Designing a minibinder against ZapB

The target is the cell division protein ZapB from Thermoflavifilum, or possibly one domain of it. The site is largely helical, with exposed hydrophobic side chains flanked by charged ones and a loop between its helical stretches. The structures and outcomes described here all come from computation, and none has been measured.

Target sequence: MNAQEQLDHIEQKLRELIERYRLCVEENHKLRAQVAQQQEQLQNLHAEVERLHTQVQIARLVKINTLNLDEAARKEIRNLLNGYIREIELCIAELQL

Starting minibinder, 90 residues: SRDERVRAFMGGGTPEEVAEGIILLEKRLQQLALRMLALEAKHDRLTAEYAASPGKSEAERARIKQAIIDTLKDARDAAKERLFIFELLS

Residues belong to the binder unless marked as the target's. At the start, helix 2 touches target I58, V62 and Y84, while helix 3 runs along the target from R74 to L95 and also meets its L61. Each variant is made from the best design so far, the incumbent, and compared with it. Its changes are carried forward only if it ranks better.

1. L72I + F86H + E87D ranks far worse. In the incumbent, L72 rests against target I88, C91 and I92, F86 lies on target R74 and I77, and E87 forms a salt bridge with target R78. The variant yields no reliable bound structure, so its contacts cannot be read and no single change can be blamed.

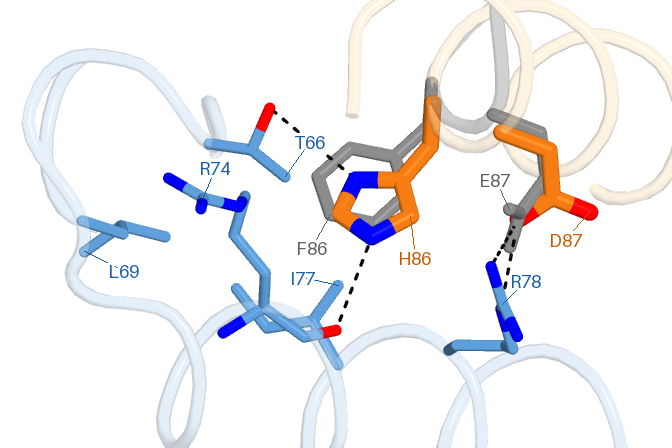
F86H and E87D near target R74, I77 and R78, with old side chains gray, new ones orange and target residues blue, as in all close-ups. Here and below, any dashes link polar atoms that lie close in one sampled model; a bond that most other predictions lack is treated as absent in the text.

2. A33W + R76H + E87D greatly decreases predicted affinity. The small A33 sits against target V62, which tryptophan only grazes. H76 retains contact with target E89, hydrogen bonds to it and reaches target I88, and D87 keeps its salt bridge. However, the binder shifts and K80 loses its salt bridge to target E89. The bulky tryptophan may be responsible, though it is not tested alone.

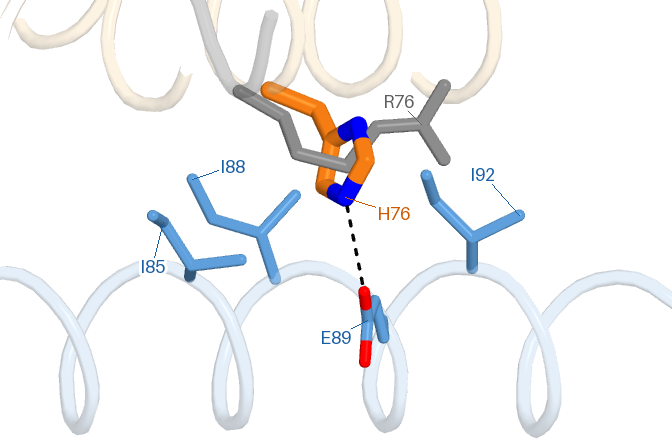
R76H with target I85, I88, E89 and I92.

3. R7A leaves predicted affinity essentially unchanged. Neither arginine nor alanine makes lasting contact with the target from this helix 1 position, which probably explains the indifference.

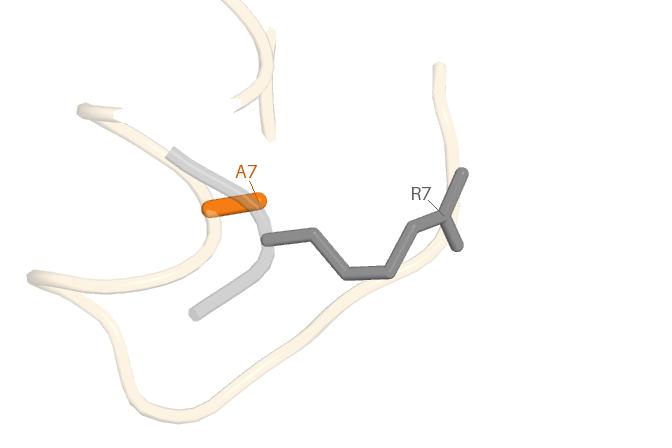
R7A, with no target residue close enough to draw.

4. For A79M, the predicted effect is strongly negative. Alanine in helix 3 fits against target Y84 and I85. Methionine keeps both and adds target L81, but M36 loses target Y84 and R82 loses target L81. A larger side chain here seems to crowd out its neighbors, so an added contact can be a net loss.

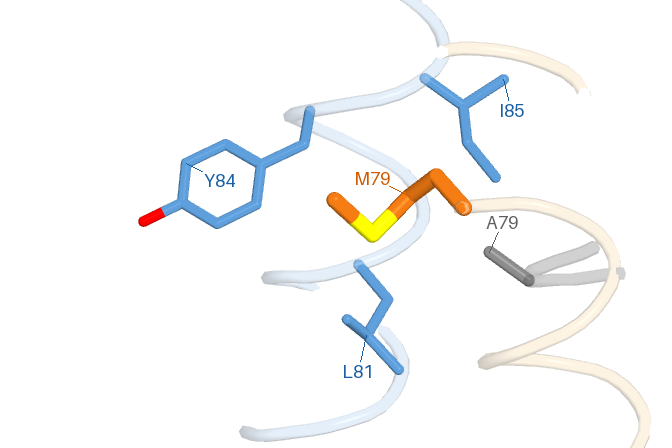
A79M with target L81, Y84 and I85.

5. With E40M, the modelled interaction gets stronger. Glutamate in helix 2 touches target I58, whereas methionine spans target Q55, I58 and Y84. A flexible, nonpolar side chain plausibly suits this patch better than a carboxylate, which is costly to bury. Along the same helix, E26 gains a hydrogen bond to target T66, L34 meets target V62 and M36 meets target I58. This variant becomes the incumbent.

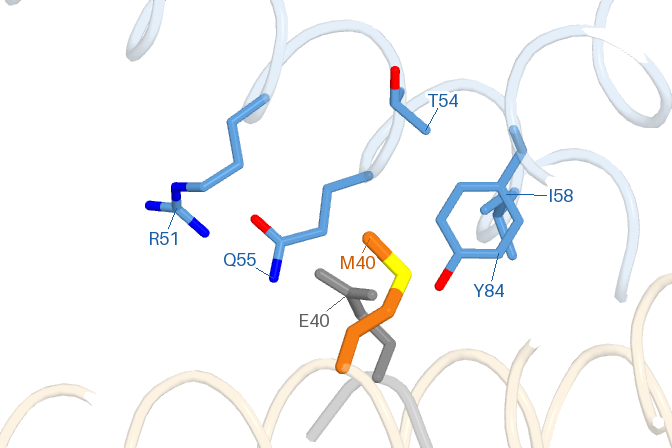
E40M with target Q55, I58 and Y84.

6. R2Y + L72Y + F86I is expected to reduce affinity sharply. Position 2 loses its faint contact with target L67. Y72 keeps leucine's partners and adds target L95. F86, which now covers target T66, L69, R74 and I77, gives way to an isoleucine touching only target I77, and helix 2 also loses contacts. Removing the broad aromatic ring is a likely contributor.

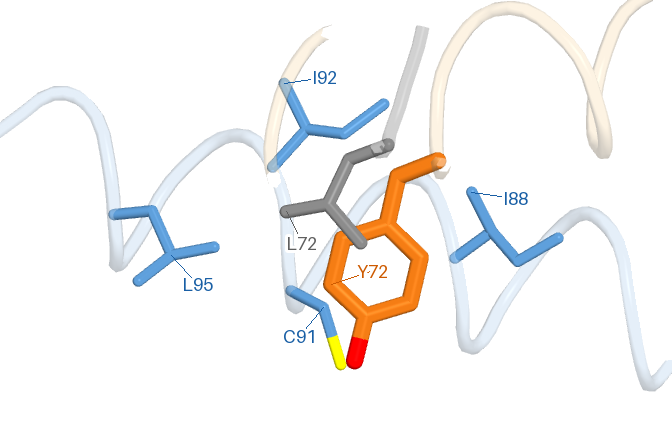
L72Y with target I88, C91, I92 and L95.

7. E26S ranks much worse. Glutamate reaches from helix 2 to the target loop, hydrogen bonding to both the backbone and side chain of target T66. Serine makes no stable contact, and A33, L34 and M36 lose contacts with target L61, V62 and I58, respectively. Serine is probably too short to hold this end of the helix against the loop.

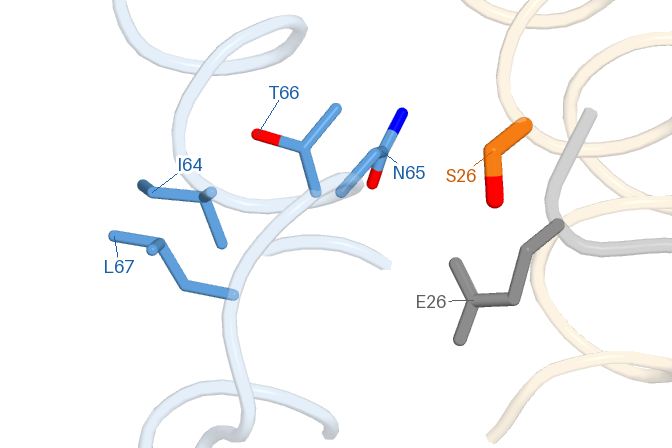
E26S beside target I64, N65, T66 and L67.

8. Under E26L + R76L + F86L, predicted affinity decreases steeply. L26 cannot make glutamate's hydrogen bonds and only brushes target N65. L76 adds target I85 to arginine's partners, target I88 and E89, while L86 trades the ring's whole patch for target R78. The binder moves and helix 2 loses contacts. Weakening both attachments near the loop may explain the result.

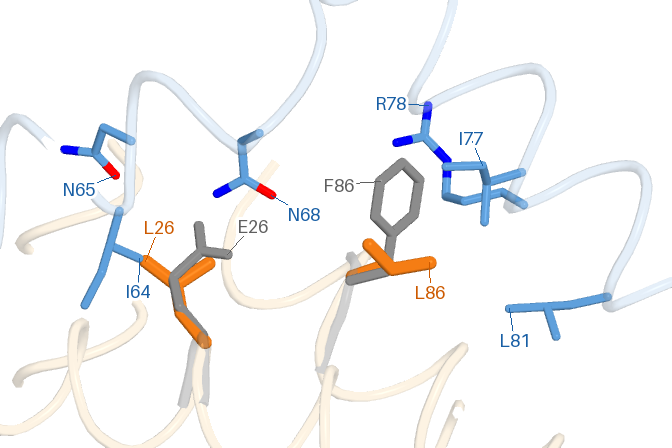
F86L and E26L near target N65, I77 and R78, with the old binder laid onto the new pose.

9. Q30M + D44L + R76N ranks far below the incumbent. Beforehand, Q30 touches target V62, D44 forms a salt bridge with target R51, and R76 lies across target I88 and E89. Leucine cannot form that bridge and asparagine lacks arginine's reach, but the modelled complex is too uncertain to show which matters.

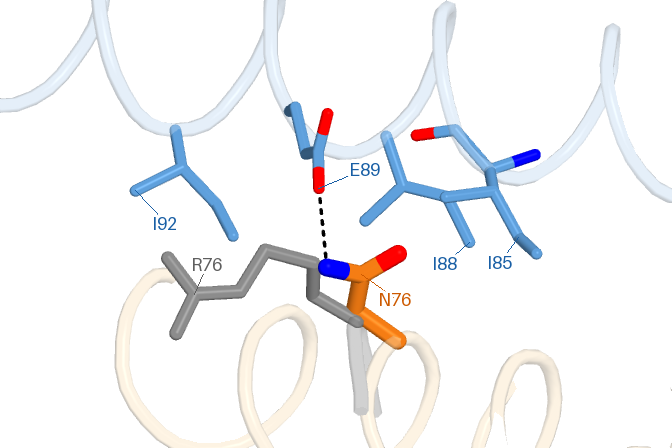
R76N with target I85, I88, E89 and I92.

10. D44E + R76Q + F86G also has a large negative predicted effect, again without a dependable pose. Glutamate preserves the charge that faced target R51, but glutamine removes the positive charge beside target E89. Glycine deletes the ring at 86 and tends to destabilize helices. These possible costs cannot be separated.

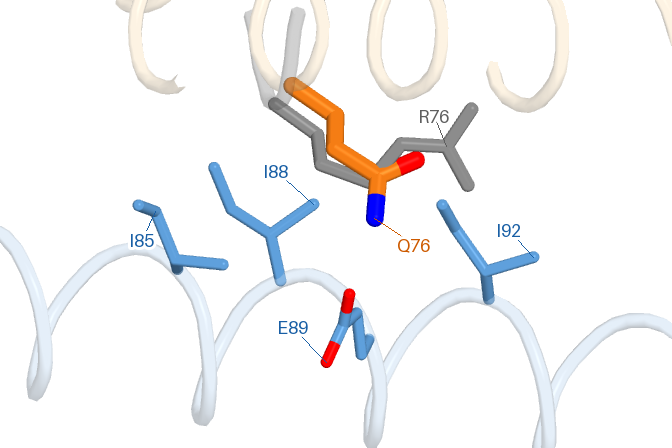
R76Q near target I88 and E89, with the variant laid onto the earlier design's pose.

11. With L34Y + A38R + E87D, the modelled interaction gets much weaker. Tyrosine scarcely touches target V62, where leucine packed, and position 38 stays out of contact. D87 keeps the salt bridge to target R78 but no longer packs against it. E26 loses a hydrogen bond to target T66, and A33 and L37 lose contacts too. Every variant containing E87D fares badly, but it never appears alone.

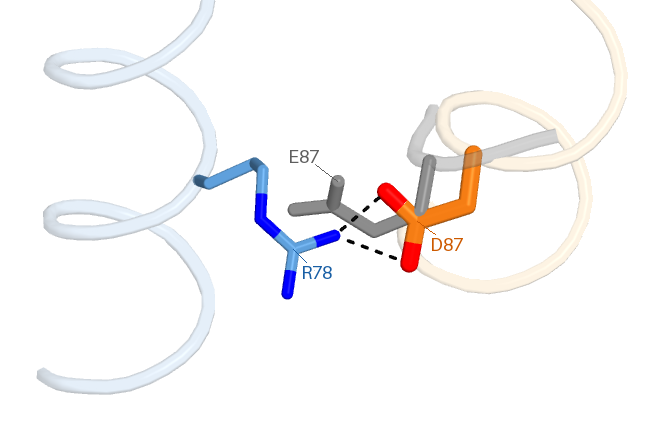
E87D with target R78.

12. M36I + K80R + R82Y increases predicted affinity. I36 keeps methionine's contacts with target I58 and Y84. R80 keeps the salt bridge to target E89 but leaves target I85. Y82 lies against target L61 and L81, as arginine did, without the hydrogen bond to the former's backbone. An aromatic ring may suit these leucines better, and I22 and E26 now pack against target L67, but credit belongs to the set. All three changes pass into the new incumbent.

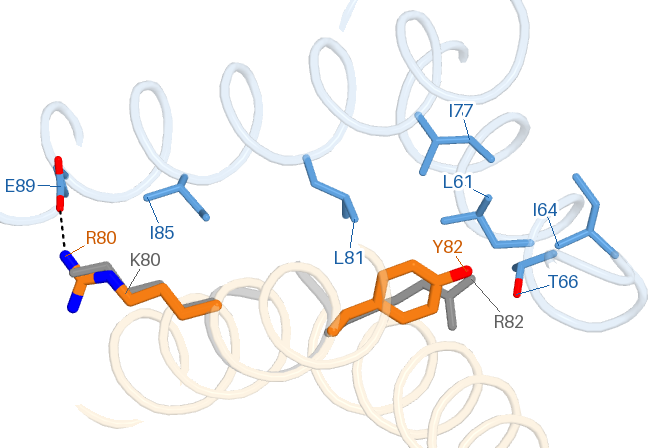
R82Y and K80R with target L61, L81, I85 and E89.

13. M40I ranks about level with the incumbent. Isoleucine retains target Q55 and Y84 and gives up target I58. Nonpolar character may therefore matter more here than methionine's exact shape.

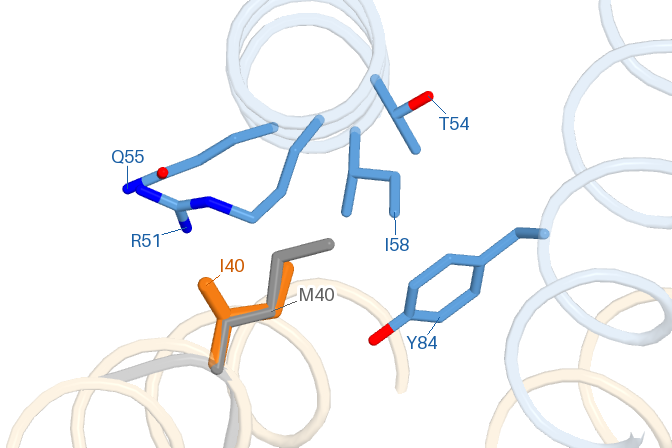
M40I with target Q55, I58 and Y84.

14. K73R has no appreciable predicted effect. In this background, lysine and arginine alike only skim target I92 and Q96 from helix 3. Exchanging one long, positive side chain for another at the rim apparently matters little.

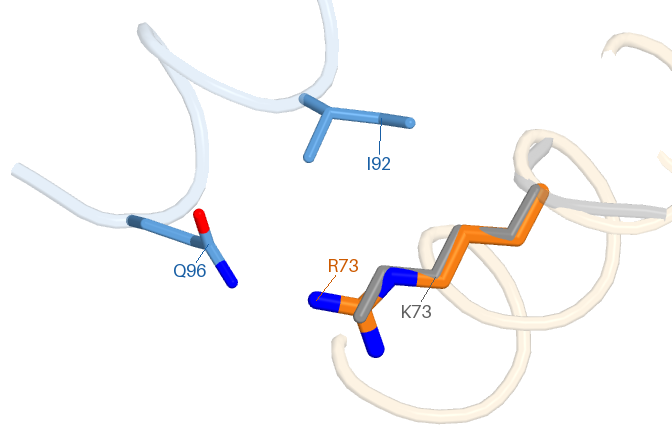
K73R with target I92 and Q96.

15. After R7A + L34N + A59K, predicted affinity is about the same. Binder positions 7 and 59 have no persistent target contact before or after. N34 still touches target V62, although Q30 loses its hydrogen bond and packing there. Position 34 seems to tolerate a polar side chain of roughly leucine's size.

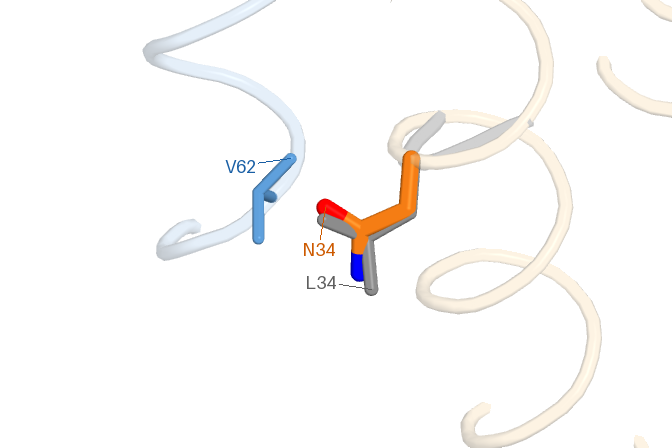
L34N with target V62.

16. E26Q is expected neither to enhance nor to reduce affinity. Glutamate now hydrogen bonds to target T66 and the backbone of target L67. Glutamine loses these bonds but still packs against target L67. Compared with serine, this suggests that reaching the loop matters more than charge or particular hydrogen bonds, although the incumbent has changed between those tests.

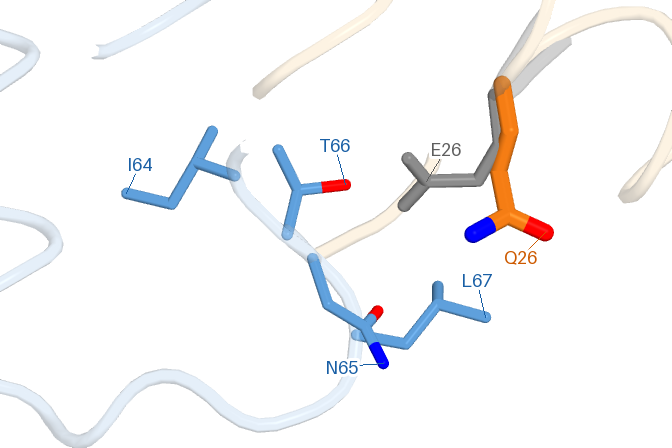
E26Q beside target T66 and L67.

17. L37R leaves the modelled interaction about as strong as before. Leucine in helix 2 touches target I58 and A59, while arginine touches target A59 and V62. Its long aliphatic stem can probably stand in for leucine while the charged tip stays exposed.

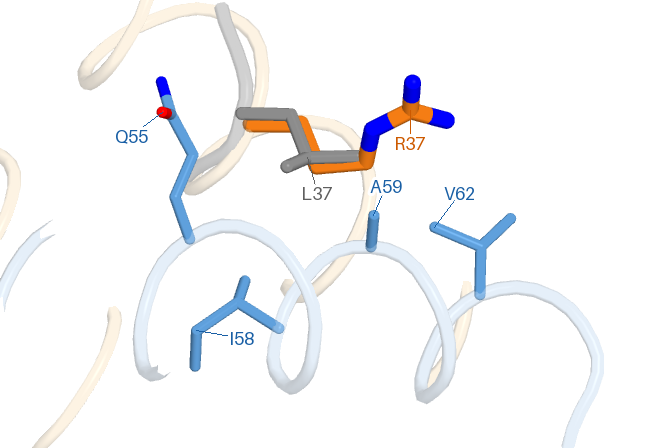
L37R with target I58, A59 and V62.

18. For L29Y, the predicted effect is negative. Leucine in helix 2 rests on target T66. Tyrosine hydrogen bonds to that residue and packs against target L67, but R2 and I22 both lose their packing on the latter. The larger ring seems to displace existing contacts, much as M79 did.

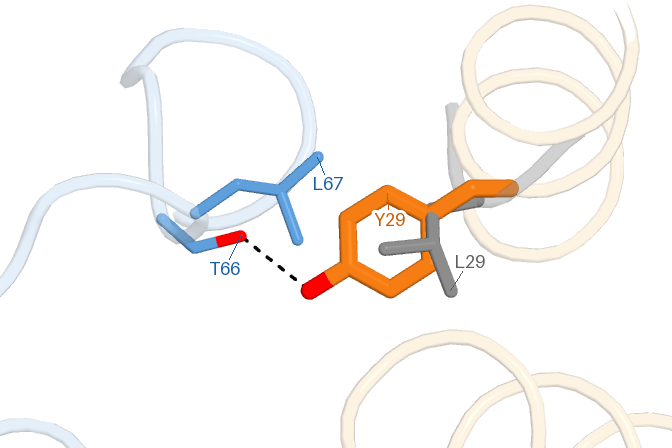
L29Y with target T66 and L67.

19. R2F + A33M + M40V ranks worse. R2 packs against target L67 and hydrogen bonds to its backbone, whereas phenylalanine hardly reaches it, though it removes a positive charge near target R74. M33 keeps alanine's contacts with target L61 and V62, but Q30 loses its hold on the latter. V40 retains only target Q55, giving up target I58 and Y84. Any of these losses could contribute.

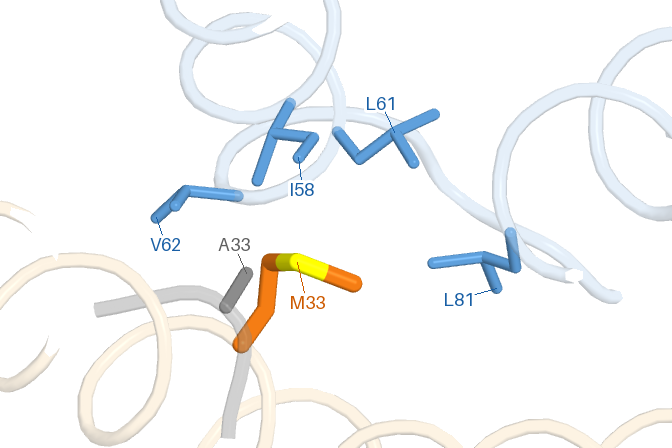
A33M with target I58, L61, V62 and L81.

The best design overall is variant 12, which carries M36I + E40M + K80R + R82Y. It ranks far better than the start, and its interface is predicted with confidence.

Final sequence: SRDERVRAFMGGGTPEEVAEGIILLEKRLQQLALRILALMAKHDRLTAEYAASPGKSEAERARIKQAIIDTLKDARDAAREYLFIFELLS

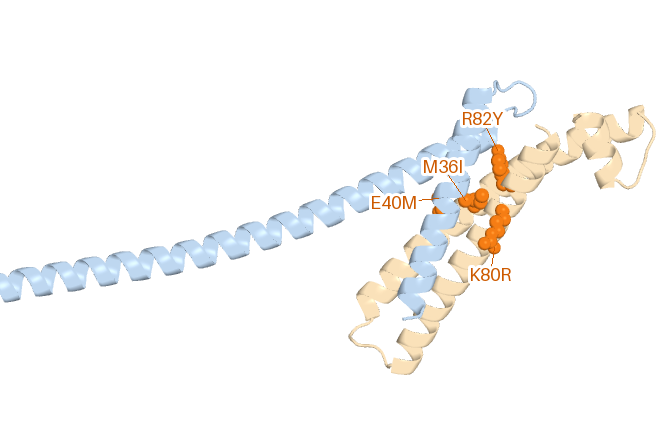
The whole final complex, with the target pale blue, the binder pale orange and side chains that differ from the start as orange spheres.

Against this target, the predictions favor close nonpolar packing from helices 2 and 3. The clearest single changes call for methionine or isoleucine at 40, against target Q55 and Y84, small alanine at 79, against target Y84 and I85, and a side chain at 26 that reaches the loop, such as glutamate or glutamine. Leucine is preferred to tyrosine at 29.

Evidence from combined changes is less direct. It supports I36, R80 and Y82 together, and retaining A33 against target L61 and V62, L72 against target I88 and I92, R76 across target I88 and E89, and F86 beside the loop and target I77. In the best model, D44, R80 and E87 form salt bridges with target R51, E89 and R78, respectively. Positions 7, 34, 37, 59 and 73 tolerate some variation.

The predictions argue against shortening the side chain at 26, removing the ring at 86, and adding bulk at 29 or 79, where new contacts come at the expense of existing ones.